The target is a bacterial antibiotic biosynthesis monooxygenase, or possibly one domain of it. Its binding site is formed by helices and their connecting loops, and mixes hydrophobic side chains with charged ones.

Target sequence: MTAIKDIAKYIRKNPDTEEARIMQSLCESLEQGRAFDLGSIYNMKDKAYNLSIAFIDEWRFDRHVKSRRLGKYLAEKPEDNAAS

The starting design is a helical minibinder of 93 residues: SNEEEKKELEELKKNLPNETAEKLYNYLKFIRDFRIQLEEFLDKRVEKMEKEGESKEDVEKAKKKYQAIIDRFKEDFKEIAERIKELIEEHKQ

In silico complex, binder last:
């Protein structure tokens, strides 16, 4: 959970950098199930690289599949929203 | 591999509406492709550490960490396969 918050904070603090764009794309690809080229993070500076790997490691497809994603695909109805 | 992917999609279409089958197929393909790419990427990262003279301790630590990540992704895929089977049973008609 902390890796997800840390990568989001890094992206927000560095909004016009190529690293932040790549990290944003990584987060979106995992959320949406869209292809992502991991080669793009290979030469990042260590901090951005380590945050990206920690985010990948913290991401759990089965948790999102069980609670939200597959249900959405099959029902095409949004789940009840908690207040944001 | 292209023929196998097409066969997987067609199998899903036998039990689900076309749009739903395509969404699930694309998601399964994404997970499989991402894990395969991640394994290759992490292997290359270990090779880079070795070329740059990282200690044997650091290389071994990285290898263990990376293998744990891959093992977790493999577990995720198994869980998704079981969940899809359950959802197909719910949609059979």
């Amino acid at each position: 959970m902390t890796a997800i918050k840390d990568i989001a904070k890094y992206i927000r603090k560095n909004p016009d950098t190529e690293e932040a764009r790549i990290m944003q794309s990584l987060c979106e690809s995992l959320e949406q199930g869209r292809a992502f080229d991991l080669g793009s993070i290979y030469n990042m500076k260590d901090k951005a690289y380590n945050l990206s790997i920690a985010f990948i490691d913290e991401w759990r497809f089965d948790r999102h599949v069980k609670s939200r994603r597959l249900g959405k695909y099959l029902a095409e109805k949004p789940e009840d929203n908690a207040a944001s | 591999s292209n023929e196998e992917e097409k066969k997987e999609l067609e199998e899903l279409k036998k039990n689900l509406p076309n749009e739903t089958a395509e969404k699930l197929y694309n998601y399964l393909k994404f997970i499989r492709d991402f894990r395969i790419q991640l394994e290759e990427f992490l292997d290359k990262r270990v090779e880079k550490m070795e070329k740059e003279g990282e200690s044997k301790e650091d290389v071994e630590k990285a290898k263990k960490k990376y293998q744990a990540i891959i093992d977790r992704f493999k577990e995720d895929f198994k869980e998704i396969a079981e969940r899809i089977k359950e959802l197909i049973e719910e949609h059979k008609q």

The binder meets the target with its second and third helices. Helix 2 lies against target residues including L30, L38, Y42 and Y49, while helix 3 runs past the target's I56, D57, R60, K66 and L70. Each mutant is made from the running best and compared with it. All structures and outcomes here come from computational prediction, not from laboratory measurement.

Q: What does the substitution K44M, in binder helix 2, do?

A: The prediction is essentially unchanged. Lysine only grazes target Y42, and methionine does the same, so the charge at this peripheral position seems to matter little. The starting design remains the running best.

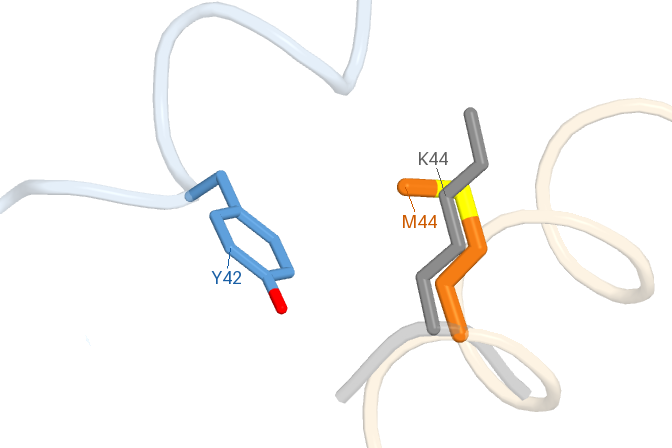
Binder substitution K44M beside target Y42, with the old side chain in gray, the new one in orange and the target residue in blue. Each close-up shows one of several predicted models, with close polar atoms joined by dashes; a bond that most other predictions lack is treated as absent in the text.

Q: How does L42I, in the same helix, fare?

A: It brings a predicted gain. Leucine brushes target Y49 and I53, whereas isoleucine has no lasting contact with the target. The new interactions arise elsewhere: binder F34 reaches target L26, binder R45 hydrogen-bonds to target Y49, and binder R72 hydrogen-bonds to the backbone of target D57. Moving the side-chain branch closer to the backbone may adjust how the helices settle. L42I is carried forward.

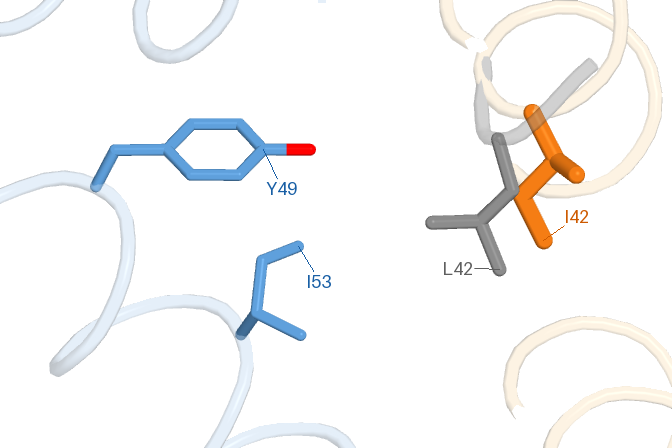
Binder substitution L42I with target Y49 and I53.

Q: What follows from Y66V in binder helix 3?

A: A large predicted loss follows. The tyrosine hydrogen-bonds to target Y49, and with valine the binder can no longer be placed reliably on the target. Valine is much shorter and has no hydroxyl, so the missing reach and bond are plausible causes. Y66 stays.

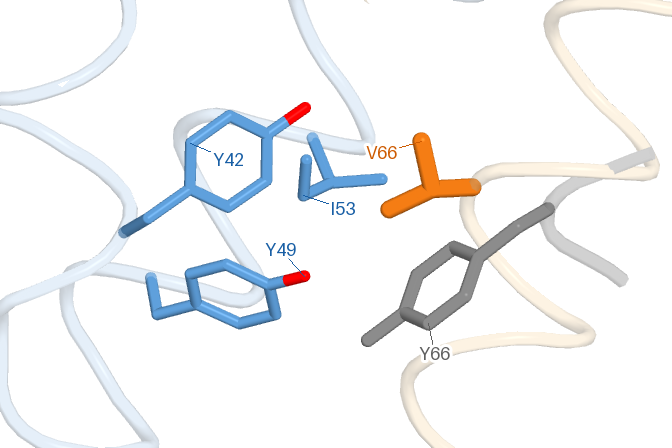
Binder substitution Y66V with target Y42, Y49 and I53.

Q: How does D76S, further along helix 3, compare with the running best?

A: It underperforms badly in silico and is dropped. Aspartate forms a salt bridge with target R60, hydrogen-bonds to the backbone of target F61, and rests against F61 and D62. Serine only skims R60 and F61, and binder R72 loses its bond to the backbone of target D57. These interactions appear to outweigh any repulsion between the aspartate and target D62.

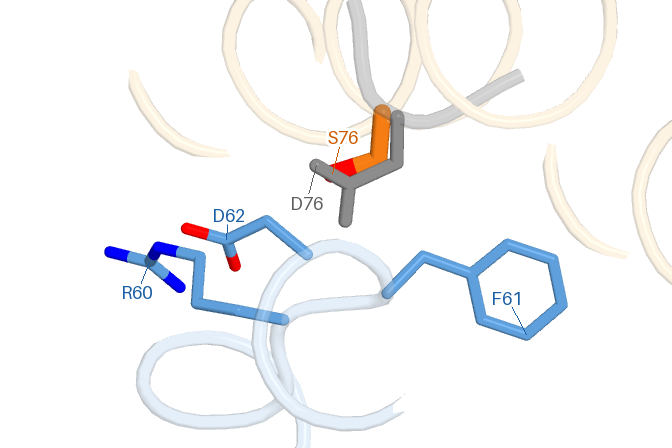
Binder substitution D76S with target R60, F61 and D62.

Q: What is the effect of I31A in binder helix 2?

A: This mutant outperforms the running best in silico. Alanine touches target F61, as isoleucine does. Binder F77 now also meets F61 and binder Y27 meets target G33, although binder L24 and I84 part from target Y73 and L70, respectively. The smaller side chain may leave room for the surrounding rings to fit more closely. I31A joins L42I in the running best.

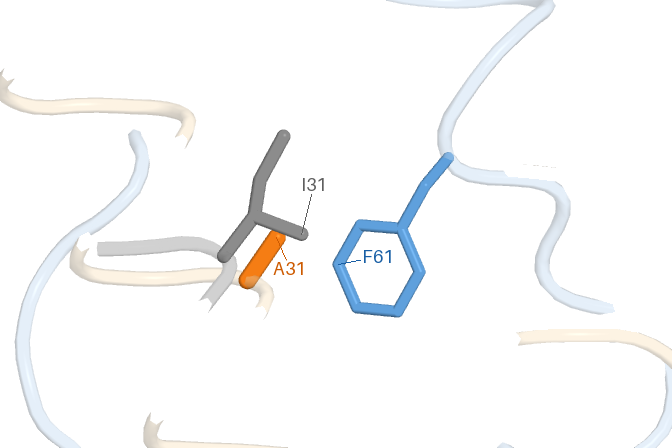
Binder substitution I31A beside target F61.

Q: With I31A in place, what does D76S do?

A: The predicted loss is again large. Serine stays against target F61 and D62 but lacks the aspartate's hydrogen bond to the F61 backbone. Among several changes elsewhere, binder R72 once more loses its bond to the backbone of target D57. Simply touching this patch seems insufficient without the polar bonds, and D76 is retained.

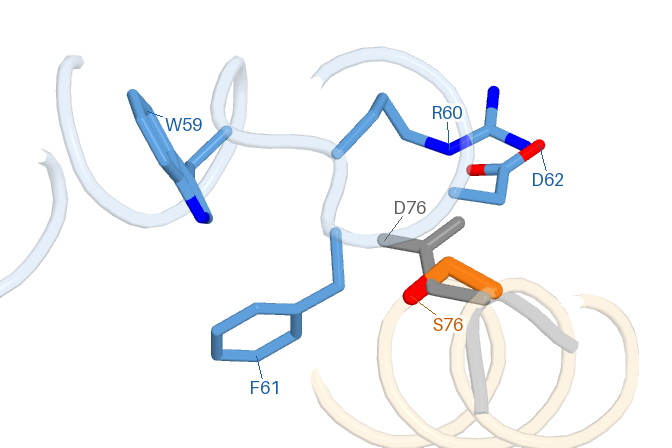
Binder substitution D76S with target W59, R60, F61 and D62.

Q: What comes of F41L in binder helix 2?

A: It underperforms in silico. Leucine contacts the same target residues as phenylalanine: L38, I41, Y42 and Y49. Nearby, binder R45 trades its hydrogen bond to target Y49 for a salt bridge with target D46, while binder L24 and Y27 lose touch with target L70 and F61, respectively. Leucine probably fills this hydrophobic pocket less fully than a flat aromatic ring. F41 stays.

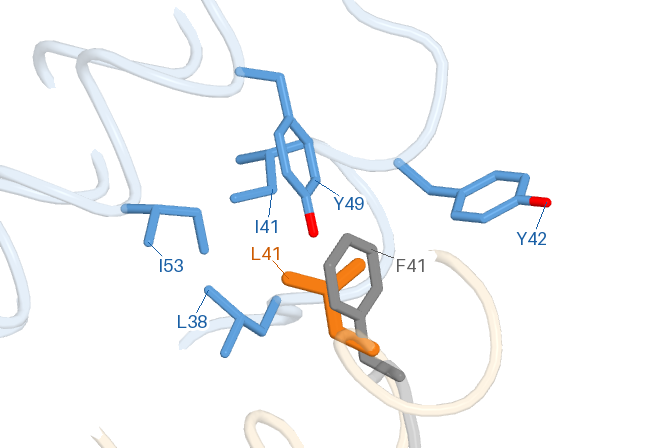
Binder substitution F41L among target L38, I41, Y42, Y49 and I53.

Q: How does the design respond to F30Y, which adds a hydroxyl to a ring in helix 2?

A: The result is a predicted loss. Phenylalanine lies against target S29, L30, G33, R34, A35 and F61. Tyrosine keeps most of this and adds hydrogen bonds to S29 and to the backbone of S29 and L30, but it leaves A35, and binder Y27 leaves target G33. The new bonds may not repay the cost of fitting a polar group into a snug site. The substitution is not kept.

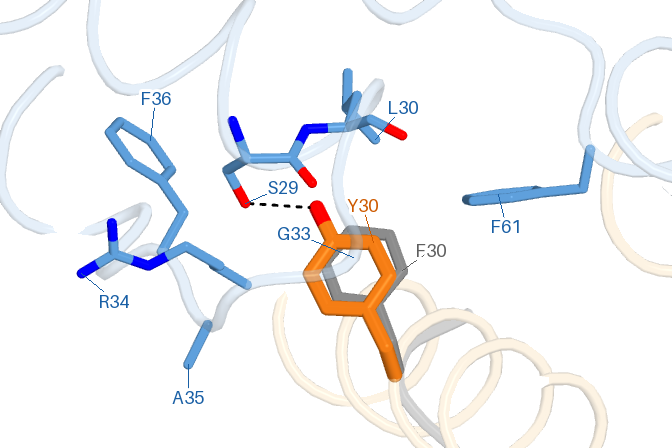
Binder substitution F30Y with target S29, L30, G33 to F36, and F61.

Q: And F30Q at the same position?

A: This mutant underperforms by a wide margin in silico. No dependable arrangement of the complex emerges, so glutamine's contacts cannot be described. A flexible, polar amide is presumably a poor replacement for the broad nonpolar face that covers target L30 and the loop from G33 to A35. F30 remains.

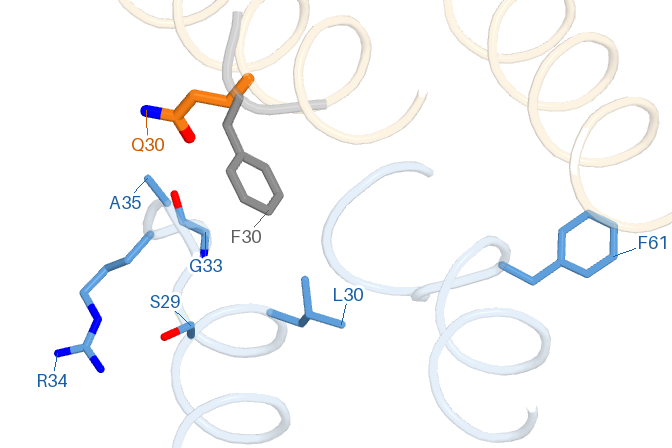
Binder substitution F30Q with target S29, L30, G33, R34, A35 and F61.

Q: What happens when glutamine goes to binder position 41 instead, as F41Q?

A: There is a large predicted loss, and the mutant is set aside. Phenylalanine nestles among target L38, I41, Y42 and Y49, but with glutamine the binder's position becomes uncertain. An amide is costly to bury among hydrophobic side chains, which may explain why it fares worse than leucine.

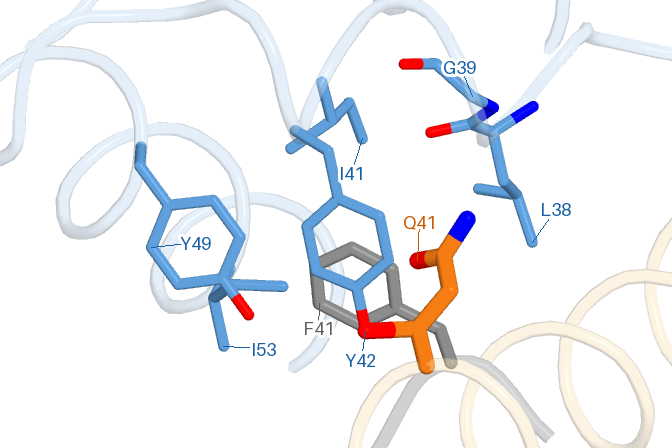
Binder substitution F41Q among target L38, G39, I41, Y42, Y49 and I53.

Q: Where does D76H, in helix 3, leave the design?

A: It leaves it far behind the running best in silico. Histidine touches target R60 alone, giving up the aspartate's contacts with target F61 and D62, including the backbone hydrogen bond. Binder R72 also loses target R60 and its bond to the backbone of target D57. As with serine, replacing the carboxylate seems to unsettle a polar network shared with R72. D76 is kept.

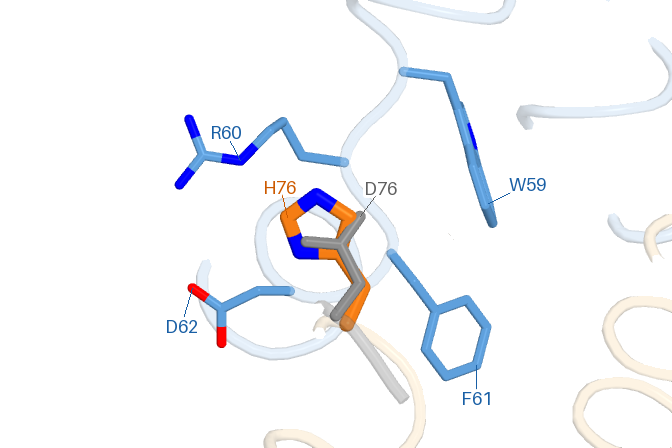
Binder substitution D76H with target W59, R60, F61 and D62.

Q: What about R72V, one helical turn away?

A: It causes a steep predicted loss. Arginine forms a salt bridge with target D57, hydrogen-bonds to its backbone, and lies alongside target R60 despite their like charges. The valine mutant yields no trustworthy model of the complex, probably because a short, uncharged side chain cannot supply those links to D57. R72 stays.

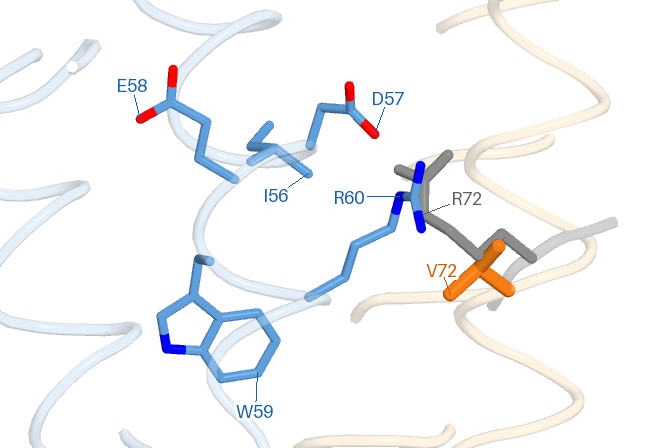
Binder substitution R72V with target I56, D57, E58, W59 and R60.

Q: How does E4F, in binder helix 1, turn out?

A: It is about level with the running best in silico and is not adopted. Neither glutamate nor phenylalanine makes persistent contact with the target, which likely explains why so big a chemical change matters so little. A hydrogen bond appears between binder K48 and target N43, without evident benefit.

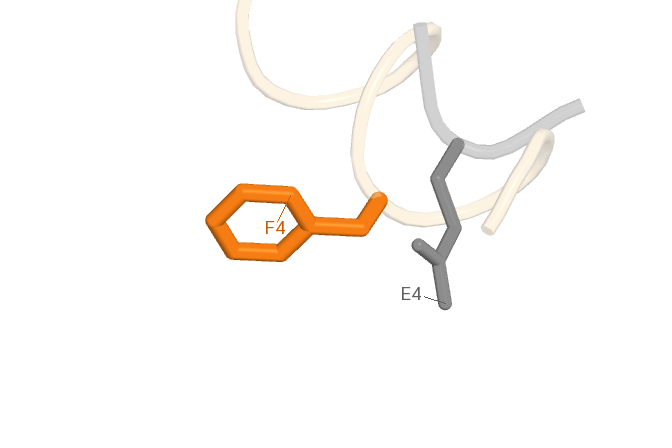
Binder substitution E4F, with the old binder laid onto the new pose and no target residue near enough to be drawn.

Q: What does F34D do in the middle of helix 2?

A: The mutant underperforms severely in silico. Phenylalanine sits in a hydrophobic cluster of target L26, L30, L38, I56 and F61, and with aspartate the prediction finds no convincing way to seat the binder. Removing the ring and placing a charge among nonpolar groups are both likely to be costly, though this mutant cannot separate the two effects. F34 is retained.

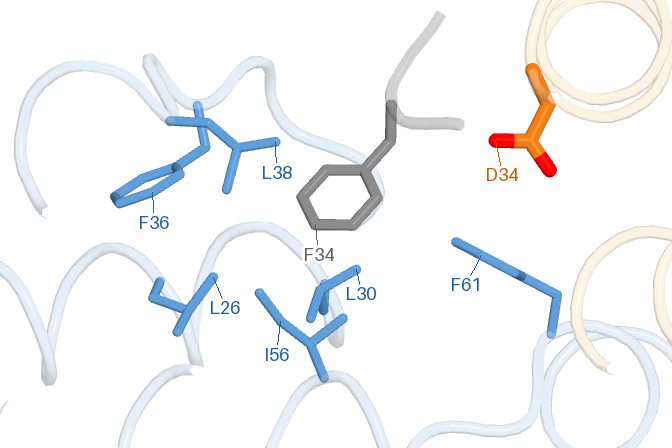
Binder substitution F34D, laid onto the earlier design's pose, with target L26, L30, F36, L38, I56 and F61.

Q: What is the outcome of R83A in binder helix 3?

A: A predicted gain results. In the running best, arginine makes only glancing contact with target K66, and alanine is similarly marginal against target K66 and L70. Meanwhile, target Y73 exchanges binder K23 for binder L16, a loop residue. Removing a long, positive side chain near K66 might ease the fit, but the contacts do not settle the cause. R83A is carried forward with L42I and I31A.

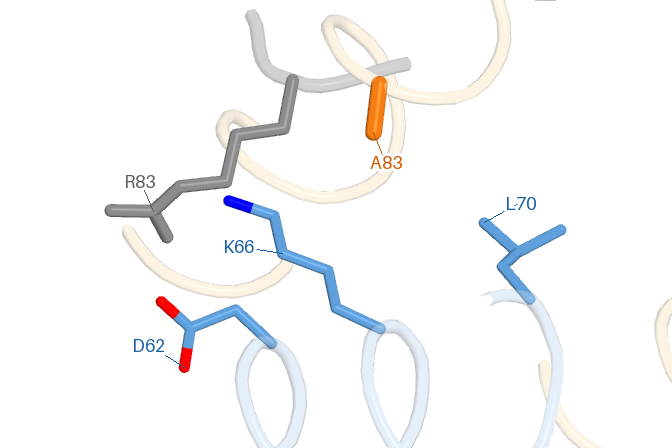
Binder substitution R83A with target D62, K66 and L70.

Q: How does F73L, also in helix 3, compare?

A: The computed outcome barely moves. Phenylalanine contacts target I56 and F61, while leucine keeps only F61. Binder F34 picks up a contact with F61, which may compensate. This position seems to tolerate a smaller hydrophobic side chain, but the running best keeps F73.

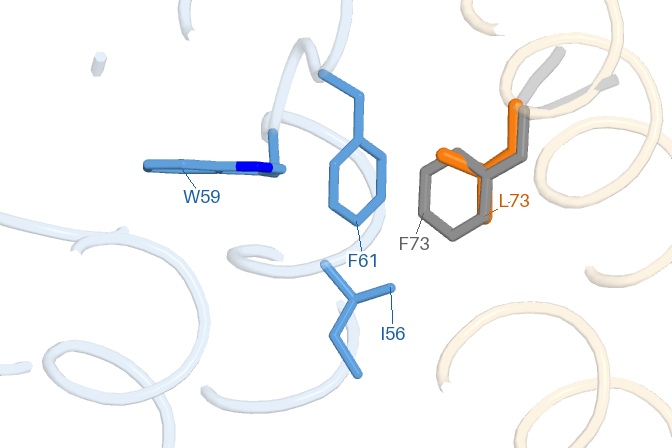
Binder substitution F73L with target I56, W59 and F61.

Q: What does F30Y do now that R83A is present?

A: Here it produces a large predicted loss and is discarded. Tyrosine stays on target G33 and R34 and hydrogen-bonds to the R34 backbone, but loses phenylalanine's contacts with target S29, L30 and A35. The binder shifts: its L16 and T20 leave target Y73, and its Y27 loses a hydrogen bond to the backbone of target L30. In both backgrounds, the hydroxyl appears to find partners at the expense of the surrounding fit.

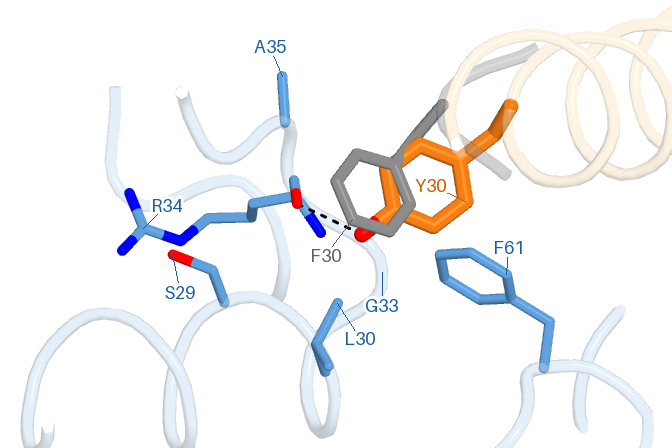
Binder substitution F30Y with target S29, L30, G33, R34, A35 and F61.

Q: What results from I69V in binder helix 3?

A: It strongly underperforms in silico. Isoleucine leans on target D57, and with valine the complex has no reliably predicted geometry. The extra carbon may help support the region where binder R72 also meets D57, but the contacts alone do not explain so large an effect. I69 stays.

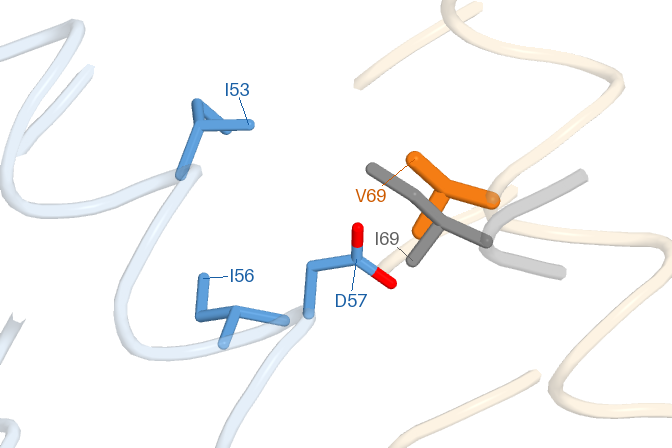
Binder substitution I69V with target I53, I56 and D57.

Q: How does F41M, in helix 2, fare?

A: The predicted loss is large, so F41 remains. Like phenylalanine, methionine reaches target L38, I41, Y42 and Y49. Some contacts appear elsewhere, such as binder F30 with target F61, but binder L16 and T20 lose target Y73, and binder Y27 loses its bond to the backbone of target L30. Together with leucine and glutamine, methionine suggests that this pocket needs the shape and rigidity of the ring as well as its hydrophobicity.

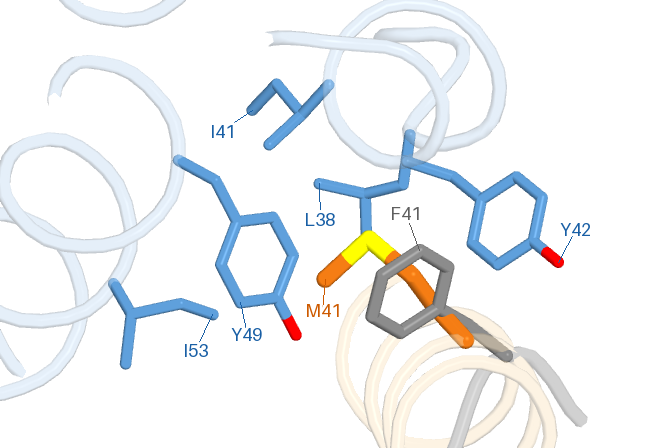
Binder substitution F41M among target L38, I41, Y42, Y49 and I53.

The best design overall carries I31A, L42I and R83A. It far outperforms the starting design in silico, and its interface is predicted with confidence.

Final sequence: SNEEEKKELEELKKNLPNETAEKLYNYLKFARDFRIQLEEFIDKRVEKMEKEGESKEDVEKAKKKYQAIIDRFKEDFKEIAEAIKELIEEHKQ

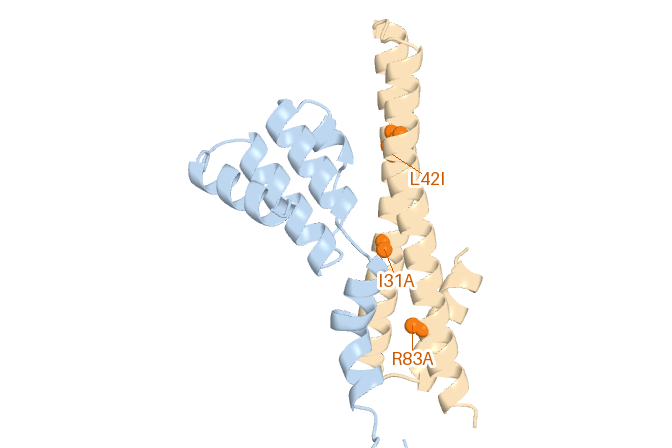
The whole final complex, with the target in pale blue, the binder in pale orange and the side chains that differ from the start as orange spheres.

Against this target, the predictions favor a row of phenylalanines on binder helix 2. F30 covers target L30 and the loop from G33 to A35, F34 sits among target L26, L30, L38 and I56, and F41 occupies the pocket of target L38, I41, Y42 and Y49. On helix 3 they favor well-placed polar groups: Y66 to hydrogen-bond with target Y49, R72 to pair with target D57, and D76 to engage target R60 and the F61 backbone. Among these, binder position 69 prefers isoleucine to valine, while position 73 accepts either phenylalanine or leucine.

Around these anchors, the predictions favor alanine at binder positions 31 and 83 and isoleucine at 42, apparently because they let other residues fit better. Hydrophobic replacements at binder positions 4 and 44 offer no predicted advantage. The changes to avoid are polar or charged groups in the phenylalanine row, even when they add hydrogen bonds, nonaromatic replacements at 41, shorter side chains at 66, 69 and 72, and removal of the carboxylate at 76.